A protein surface that mixes positive and negative charges with exposed aromatic rings and backbone groups poses a delicate problem: a binder must cover the nonpolar parts while compensating every polar group that it strips of water. Here the surface belongs to a DUF4433 domain-containing protein from the Terrabacteria group, and the binder is a nanobody, numbered sequentially rather than by an antibody scheme. All structures and binding outcomes are computed, not measured.

Target sequence: MRLFHVSEEDSIDIFNPRIPERNDLDKSVGLVWAIDEQRLPNFLTPRNCPRITYHVGEKTSVKDKRVYFTTPDIKHVVIIESKWFEAMKNTSLFIYEFDPKDFELQDSIAGYYISKVRQIPIAKYIISDLFAALFERNVELRVVKNLWDISDRIKGTTLNWSICRMGYAQPRM

Starting nanobody: QVQLVESGGGLVQVGGSLRLSCVVSGSFFSGDMVGWYRQAPGKRREMVADIVNEENIKYAGSVKGRFTISRDNAKKTSYLQMNNVKPEDTGVYYCRLDSDFQYWGQGTQVTVSS

Co-folded model of the target and the binder:
């Protein structure tokens, strides 16, 4: 299993566990966050970019596979608004890889992993072309005017879907 | 660590009212969509309502006109006001935050009795 953290910051040598913002949480325990490789494409976007992602899951129906994908070999889609195209084109990201040893699954629905100890990345990758990075991973990128209709429809499907940062999306039409 | 804590569930009579709360910690909150979902026994979890701001609110058809979703960004809290409840409103109600990731609360039970 490979674990990653995606950041626009290029000079992170050590990931120290972060203390929660609220004082009513356990202040002696901070967390380092990581994601698995399957979810990595969902984060290959600029900071605060509103987006809809979905991929084929174990329970995904034949109908949803046919309706929501352009070809049978595409199993993962990322959708952004056209307002963010220039930001995405001009953003570089750094992918920090961790040894999974001291990580545990925090949220089985979201697929987050956490560590309570500091982490030193075992590798660092620069992604200077986010479009190419998605295409190399066989991810289809869609650029649309407005995310809301797709957001509403995807929630009723059998796909593994996520909806991120919608406070930065264009208003509902 | 983002955490969501639902409260306000319980027993309510048909036609009555109940107010659910979801307190969020570990997140900026004000830029994120908050949703309420419910799951009845033997059924799939279904969307009830979601809100980004007063201009971006959506309700499931089954609750439109009876339920009202709101949020208080200063308190990092979302509310679901349930009015004129029906037996089919019975289930576990979950809060969801769509931030950089999707976060779920543990759920709060709502039981509508005749």
């Amino acid at each position: 299993m490979r674990l990653f953290h995606v950041s626009e910051e290029d000079s992170i040598d050590i990931f120290n566990p972060r203390i929660p913002e609220r004082n009513d949480l356990d202040k002696s325990v901070g967390l380092v966050w990581a994601i698995d490789e399957q979810r990595l494409p969902n984060f290959l976007t600029p900071r605060n970019c509103p987006r809809i992602t979905y991929h084929v899951g174990e329970k995904t129906s034949v109908k949803d596979k046919r309706v929501y994908f352009t070809t049978p070999d595409i199993k993962h889609v990322v959708i952004i608004e056209s307002k963010w195209f220039e930001a995405m084109k001009n953003t570089s990201l750094f992918i920090y890889e961790f040894d999974p040893k001291d990580f545990e699954l925090q949220d089985s629905i979201a697929g987050y992993y956490i560590s309570k100890v500091r982490q030193i990345p075992i590798a660092k990758y620069i992604i200077s072309d986010l479009f190419a990075a998605l295409f190399e991973r066989n991810v289809e990128l869609r650029v649309v005017k407005n995310l809301w209709d797709i957001s509403d429809r995807i929630k009723g499907t059998t796909l593994n879907w996520s909806i991120c940062r919608m406070g930065y999306a264009q208003p509902r039409m | 660590q983002v955490q969501l804590v639902e409260s306000g569930g319980g027993l309510v009579q048909v036609g009555g009212s109940l107010r659910l709360s979801c307190v969020v910690s570990g997140s900026f909150f004000s830029g994120d969509m908050v949703g309420w979902y419910r799951q009845a026994p033997g059924k799939r979890r279904e969307m009830v309502a979601d809100i980004v701001n007063e201009e971006n609110i959506k309700y499931a058809g089954s609750v439109k006109g009876r339920f009202t979703i709101s949020r208080d960004n200063a308190k990092k809290t979302s509310y679901l006001q349930m009015n004129n409840v029906k037996p089919e409103d019975t289930g576990v109600y979950y809060c969801r935050l769509d931030s950089d990731f999707q976060y779920w609360g543990q759920g709060t039970q709502v039981t509508v009795s005749s």

Each candidate derives from the best design so far, called the parent, and mutations always belong to the binder.

The first candidate combines G26S in CDR1 with D50V in CDR2. G26 has no lasting contact, while D50 forms salt bridges with target K155 and R172, close to target D152. Of the two designs, the parent is the better predicted binder. The variant cannot be placed reliably, so the lost charge is only a plausible cause.

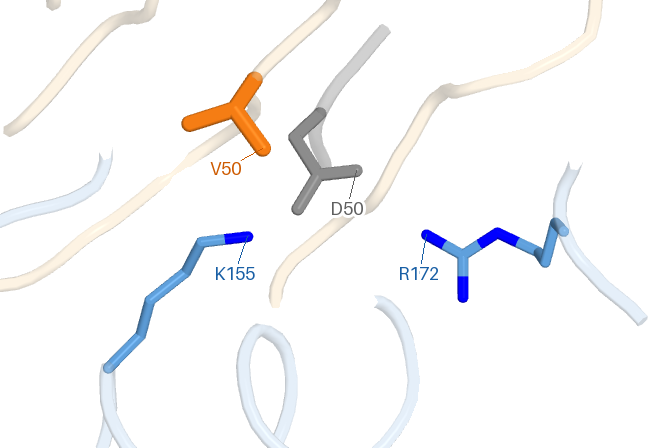
D50V beside target K155 and R172, with the old side chain gray, the new one orange and target residues blue. Dashes in these pictures mark polar contacts in a single prediction; the discussion ignores those that don't recur across predictions.

S99Y replaces a CDR3 serine that hydrogen bonds to target R165, partly backbone to backbone. Carrying it, the nanobody is predicted to bind like the parent, which stays. The tyrosine rests against that arginine, perhaps repaying the lost bonds with packing.

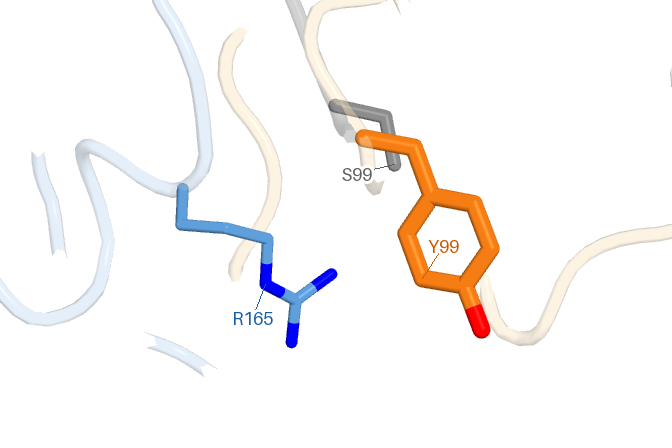
S99Y beside target R165.

D100E lengthens a CDR3 aspartate that only grazes target F43, R51, C164 and R165. The modelled grip tightens, and this candidate becomes the parent. Glutamate forms salt bridges with both arginines, suggesting that the extra methylene brings its charge within reach, although binder S99 and Q102 give up backbone hydrogen bonds.

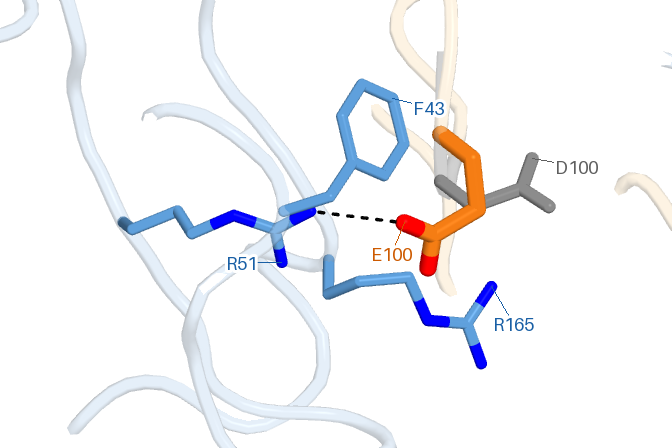
D100E with target F43, R51 and R165.

V52M, E100Q, F101L and Q102F come together. In the parent, CDR2 residue V52 touches target W148 and M166, E100 pairs with the arginines, F101 lies against target W33, I35, F43 and Y112, and Q102 meets target W161 and S162. Between parent and variant, the prediction favors the parent. Q100 hydrogen bonds to target R51 but has no salt bridges, and L101 loses target I35. These losses may outweigh the packing added by M52 and F102.

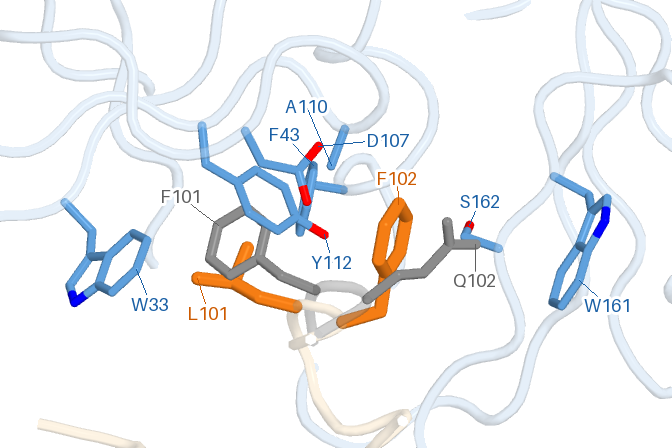
Q102F and F101L amid target W33, F43, A110, Y112 and S162.

S27D and R96H alter a CDR1 serine with no stable partner and a CDR3 arginine resting on target W161. With both, the nanobody is expected to bind worse than the parent. D27 gains a salt bridge to target R18, but H96 scarcely reaches the tryptophan, which may be the costlier change.

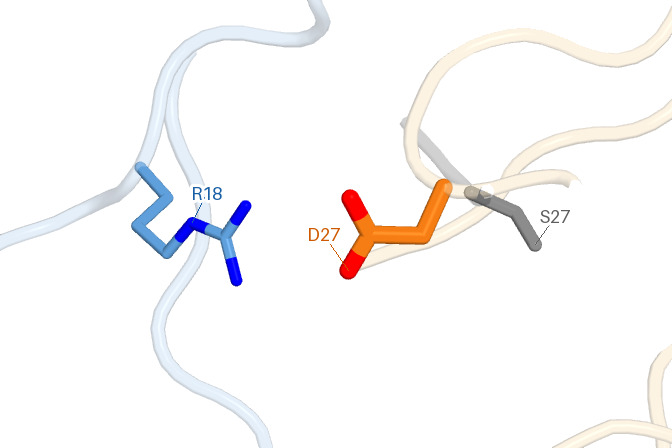
S27D near target R18, with the old binder laid onto the new pose.

G31S adds a side chain where the CDR1 backbone hydrogen bonds to that of target G167. The computed grip loosens. Serine touches target Y168, but the backbone bond disappears, possibly because this parent's loop needs glycine's flexibility to make it.

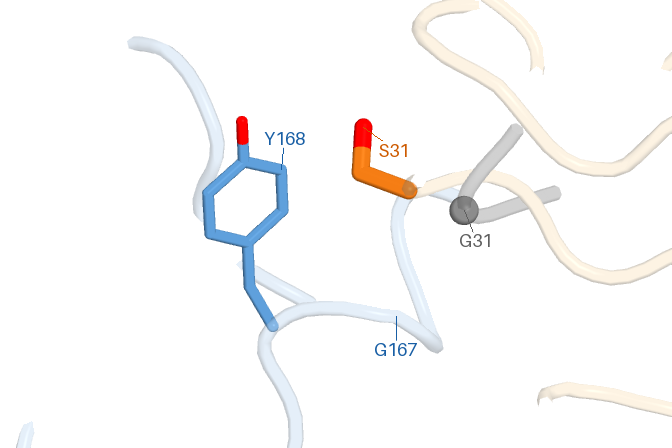
G31S with target G167 and Y168.

V52A trims the valine lying against target W148 and M166. Of the two, the variant is by far the better predicted binder, and it becomes the parent. Alanine keeps both partners, while binder D32 and N53 gain hydrogen bonds to the backbone of target R165 and G167, respectively. Less bulk probably lets the loops settle closer, outweighing the loss of the salt bridge between binder E100 and target R51.

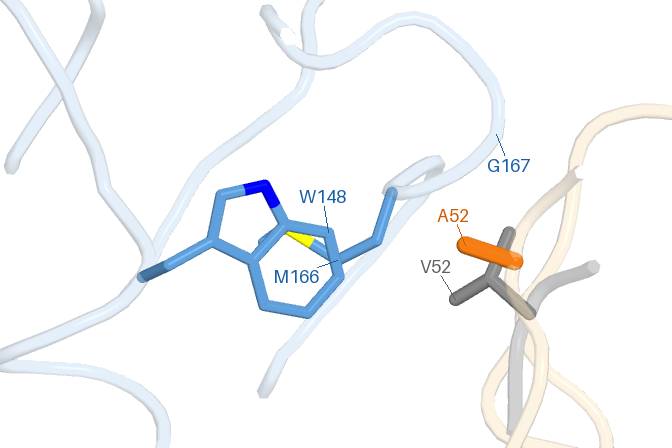
V52A with target W148, M166 and G167.

F101T removes a CDR3 ring that now touches target W33, I35, F43, A110 and Y112. Carrying threonine, the nanobody is predicted to bind like the parent, which is retained. T101 reaches only target A110, but binder E100 gains packing and G31 gains a backbone bond to target M166. These gains apparently offset the missing ring.

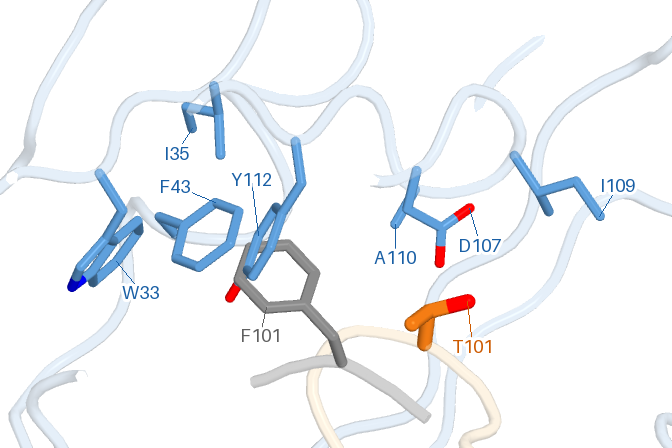
F101T amid target W33, I35, F43, A110 and Y112.

N56A and F101A remove that ring together with a CDR2 amide that contacts target W148, P171 and R172. The predicted grip tightens, and both mutations are carried forward. A56 still touches target W148, A101 meets target I109 and A110, and new backbone bonds join binder G31 to target M166 and binder E55 to target R172. Smaller side chains may again permit a closer fit, though neither mutation can be credited alone.

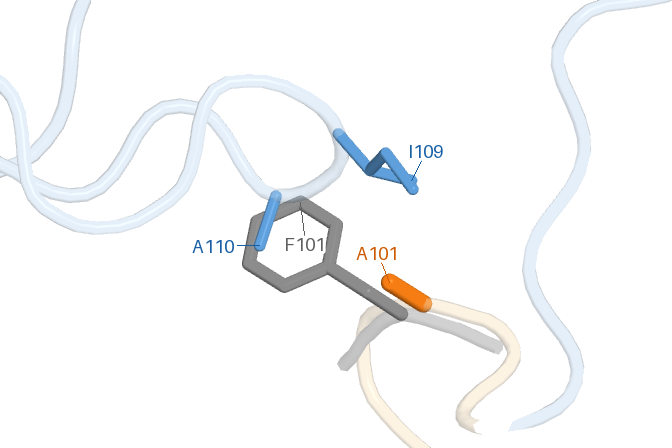
F101A near target I109 and A110, with the old binder superimposed on the new pose.

M33I changes a CDR1 methionine resting on target W148. Of the pair, the parent is computed to bind better. Isoleucine keeps the tryptophan and adds target M166, while binder D98 gains a salt bridge to target K155, so the contacts do not explain the decline.

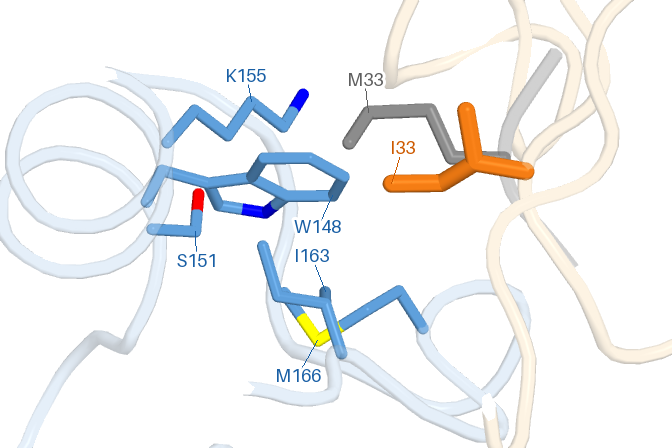
M33I with target W148, K155 and M166.

Another candidate carries D32E, A56G, S99L and E100Q. In the parent, D32 in CDR1 and E100 form salt bridges with target R165, S99 hydrogen bonds to it, and A56 touches target W148. So mutated, the nanobody is predicted to bind worse. E32 preserves its contacts and L99 bonds to the backbone of target I163, but G56 only skims the surface, and neither L99 nor Q100 holds the arginine. That thinner polar network is a likely contributor.

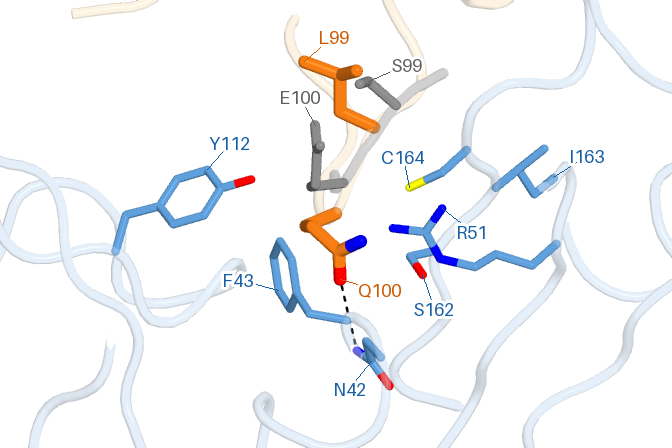
E100Q and S99L amid target N42, F43, Y112, I163 and C164.

D50N neutralizes the aspartate paired with target K155 and R172. The modelled grip loosens greatly. Asparagine hardly contacts either residue, and because its size is nearly unchanged, the missing charge is the probable cause.

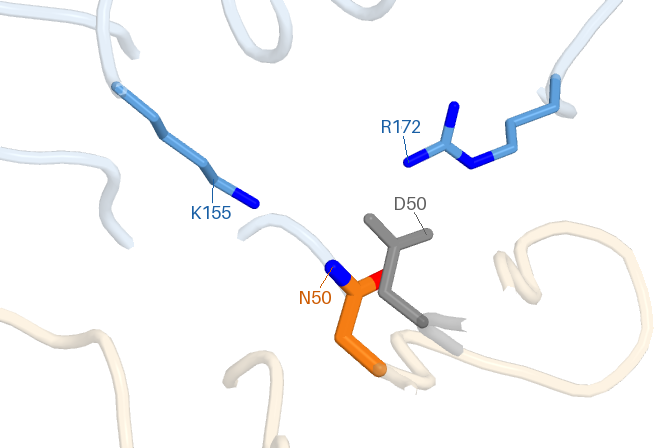
D50N beside target K155 and R172.

M33I, A52V, E55K and A56N are tested jointly. M33, A52 and A56 all touch target W148, while E55 in CDR2 rests on target P171 and bonds to the backbone of target R172. The parent is much the better predicted binder. The tryptophan stays covered, but K55 finds no lasting partner and binder N53 loses its bond to target G167. Restored bulk and a positive charge near an arginine could both displace CDR2.

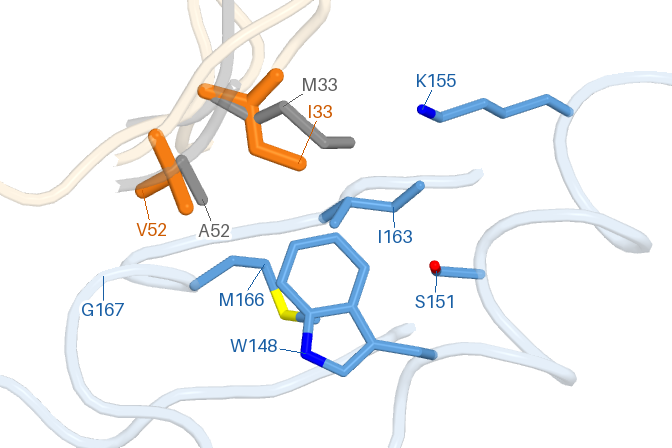
M33I and A52V with target W148, M166 and G167.

D50Y, N53S, E55S and S99T change residues that bond, respectively, to target K155 and R172, the G167 backbone, the R172 backbone and R165. With these mutations, the nanobody is expected to bind far worse than the parent. No dependable model of the complex emerges, although the result agrees with the earlier cost of neutralizing binder D50.

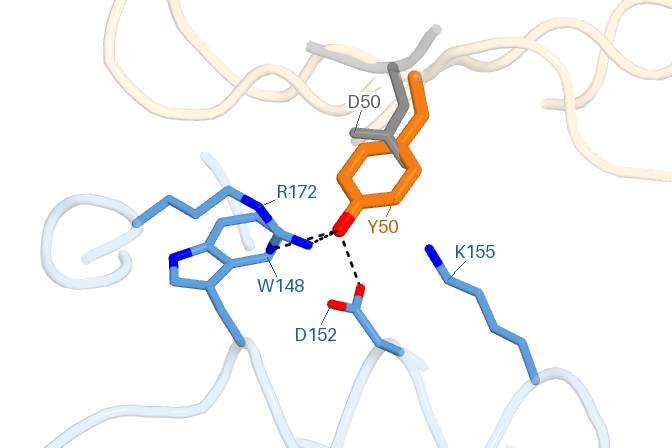
D50Y with target W148, D152, K155 and R172.

S27Y, G31S, M33I and V34I all lie in CDR1. S27 and V34 lack persistent contacts, G31 bonds to the backbone of target M166 and G167, and M33 touches target W148. The computed grip tightens, and all are kept. S31 now retains the backbone bonds while touching target R165 and Y168, and I33 adds target M166. Binder F29 also meets target R165, and binder D98 pairs with target K155. Since G31S and M33I each fared worse alone, context evidently matters; Y27 and I34 remain off the interface but might shape the loop.

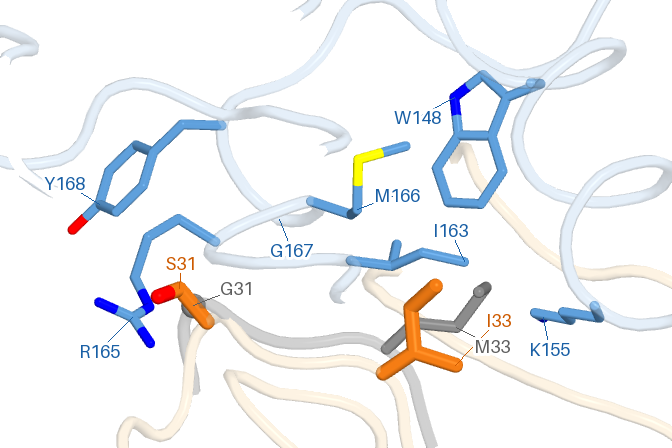
G31S and M33I amid target W148, R165, M166, G167 and Y168.

This last candidate is the best overall and is predicted to bind far better than the starting nanobody.

Final sequence: QVQLVESGGGLVQVGGSLRLSCVVSGYFFSSDIIGWYRQAPGKRREMVADIANEEAIKYAGSVKGRFTISRDNAKKTSYLQMNNVKPEDTGVYYCRLDSEAQYWGQGTQVTVSS

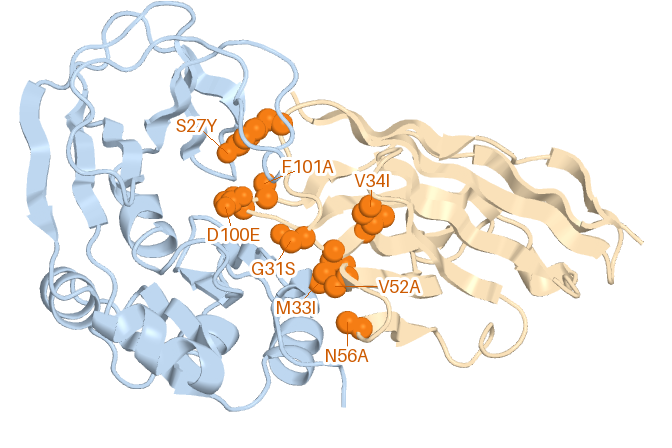
The final complex, with the target pale blue, the binder pale orange and side chains that differ from the start as orange spheres.

The predictions favor a binder that answers the target's basic residues with carboxylates. The clearest cases are binder D50, facing target K155 and R172, and E100, long enough to reach target R51 and R165; binder D32 and D98 add further salt bridges. Against target W148 and M166, they favor alanine at binder position 52, and alanines at 56 and 101 help when introduced together. Small side chains seem to let CDR1 and CDR2 hydrogen bond to the target backbone from R165 to G167 and at R172. Serine at binder position 31 and isoleucine at 33 are favored only within the combined CDR1 change. The predictions argue against neutralizing position 50 or enlarging position 52 and, less directly because the evidence comes from combined mutations, against removing the charge at 100, placing lysine at 55 or shortening the arginine at 96.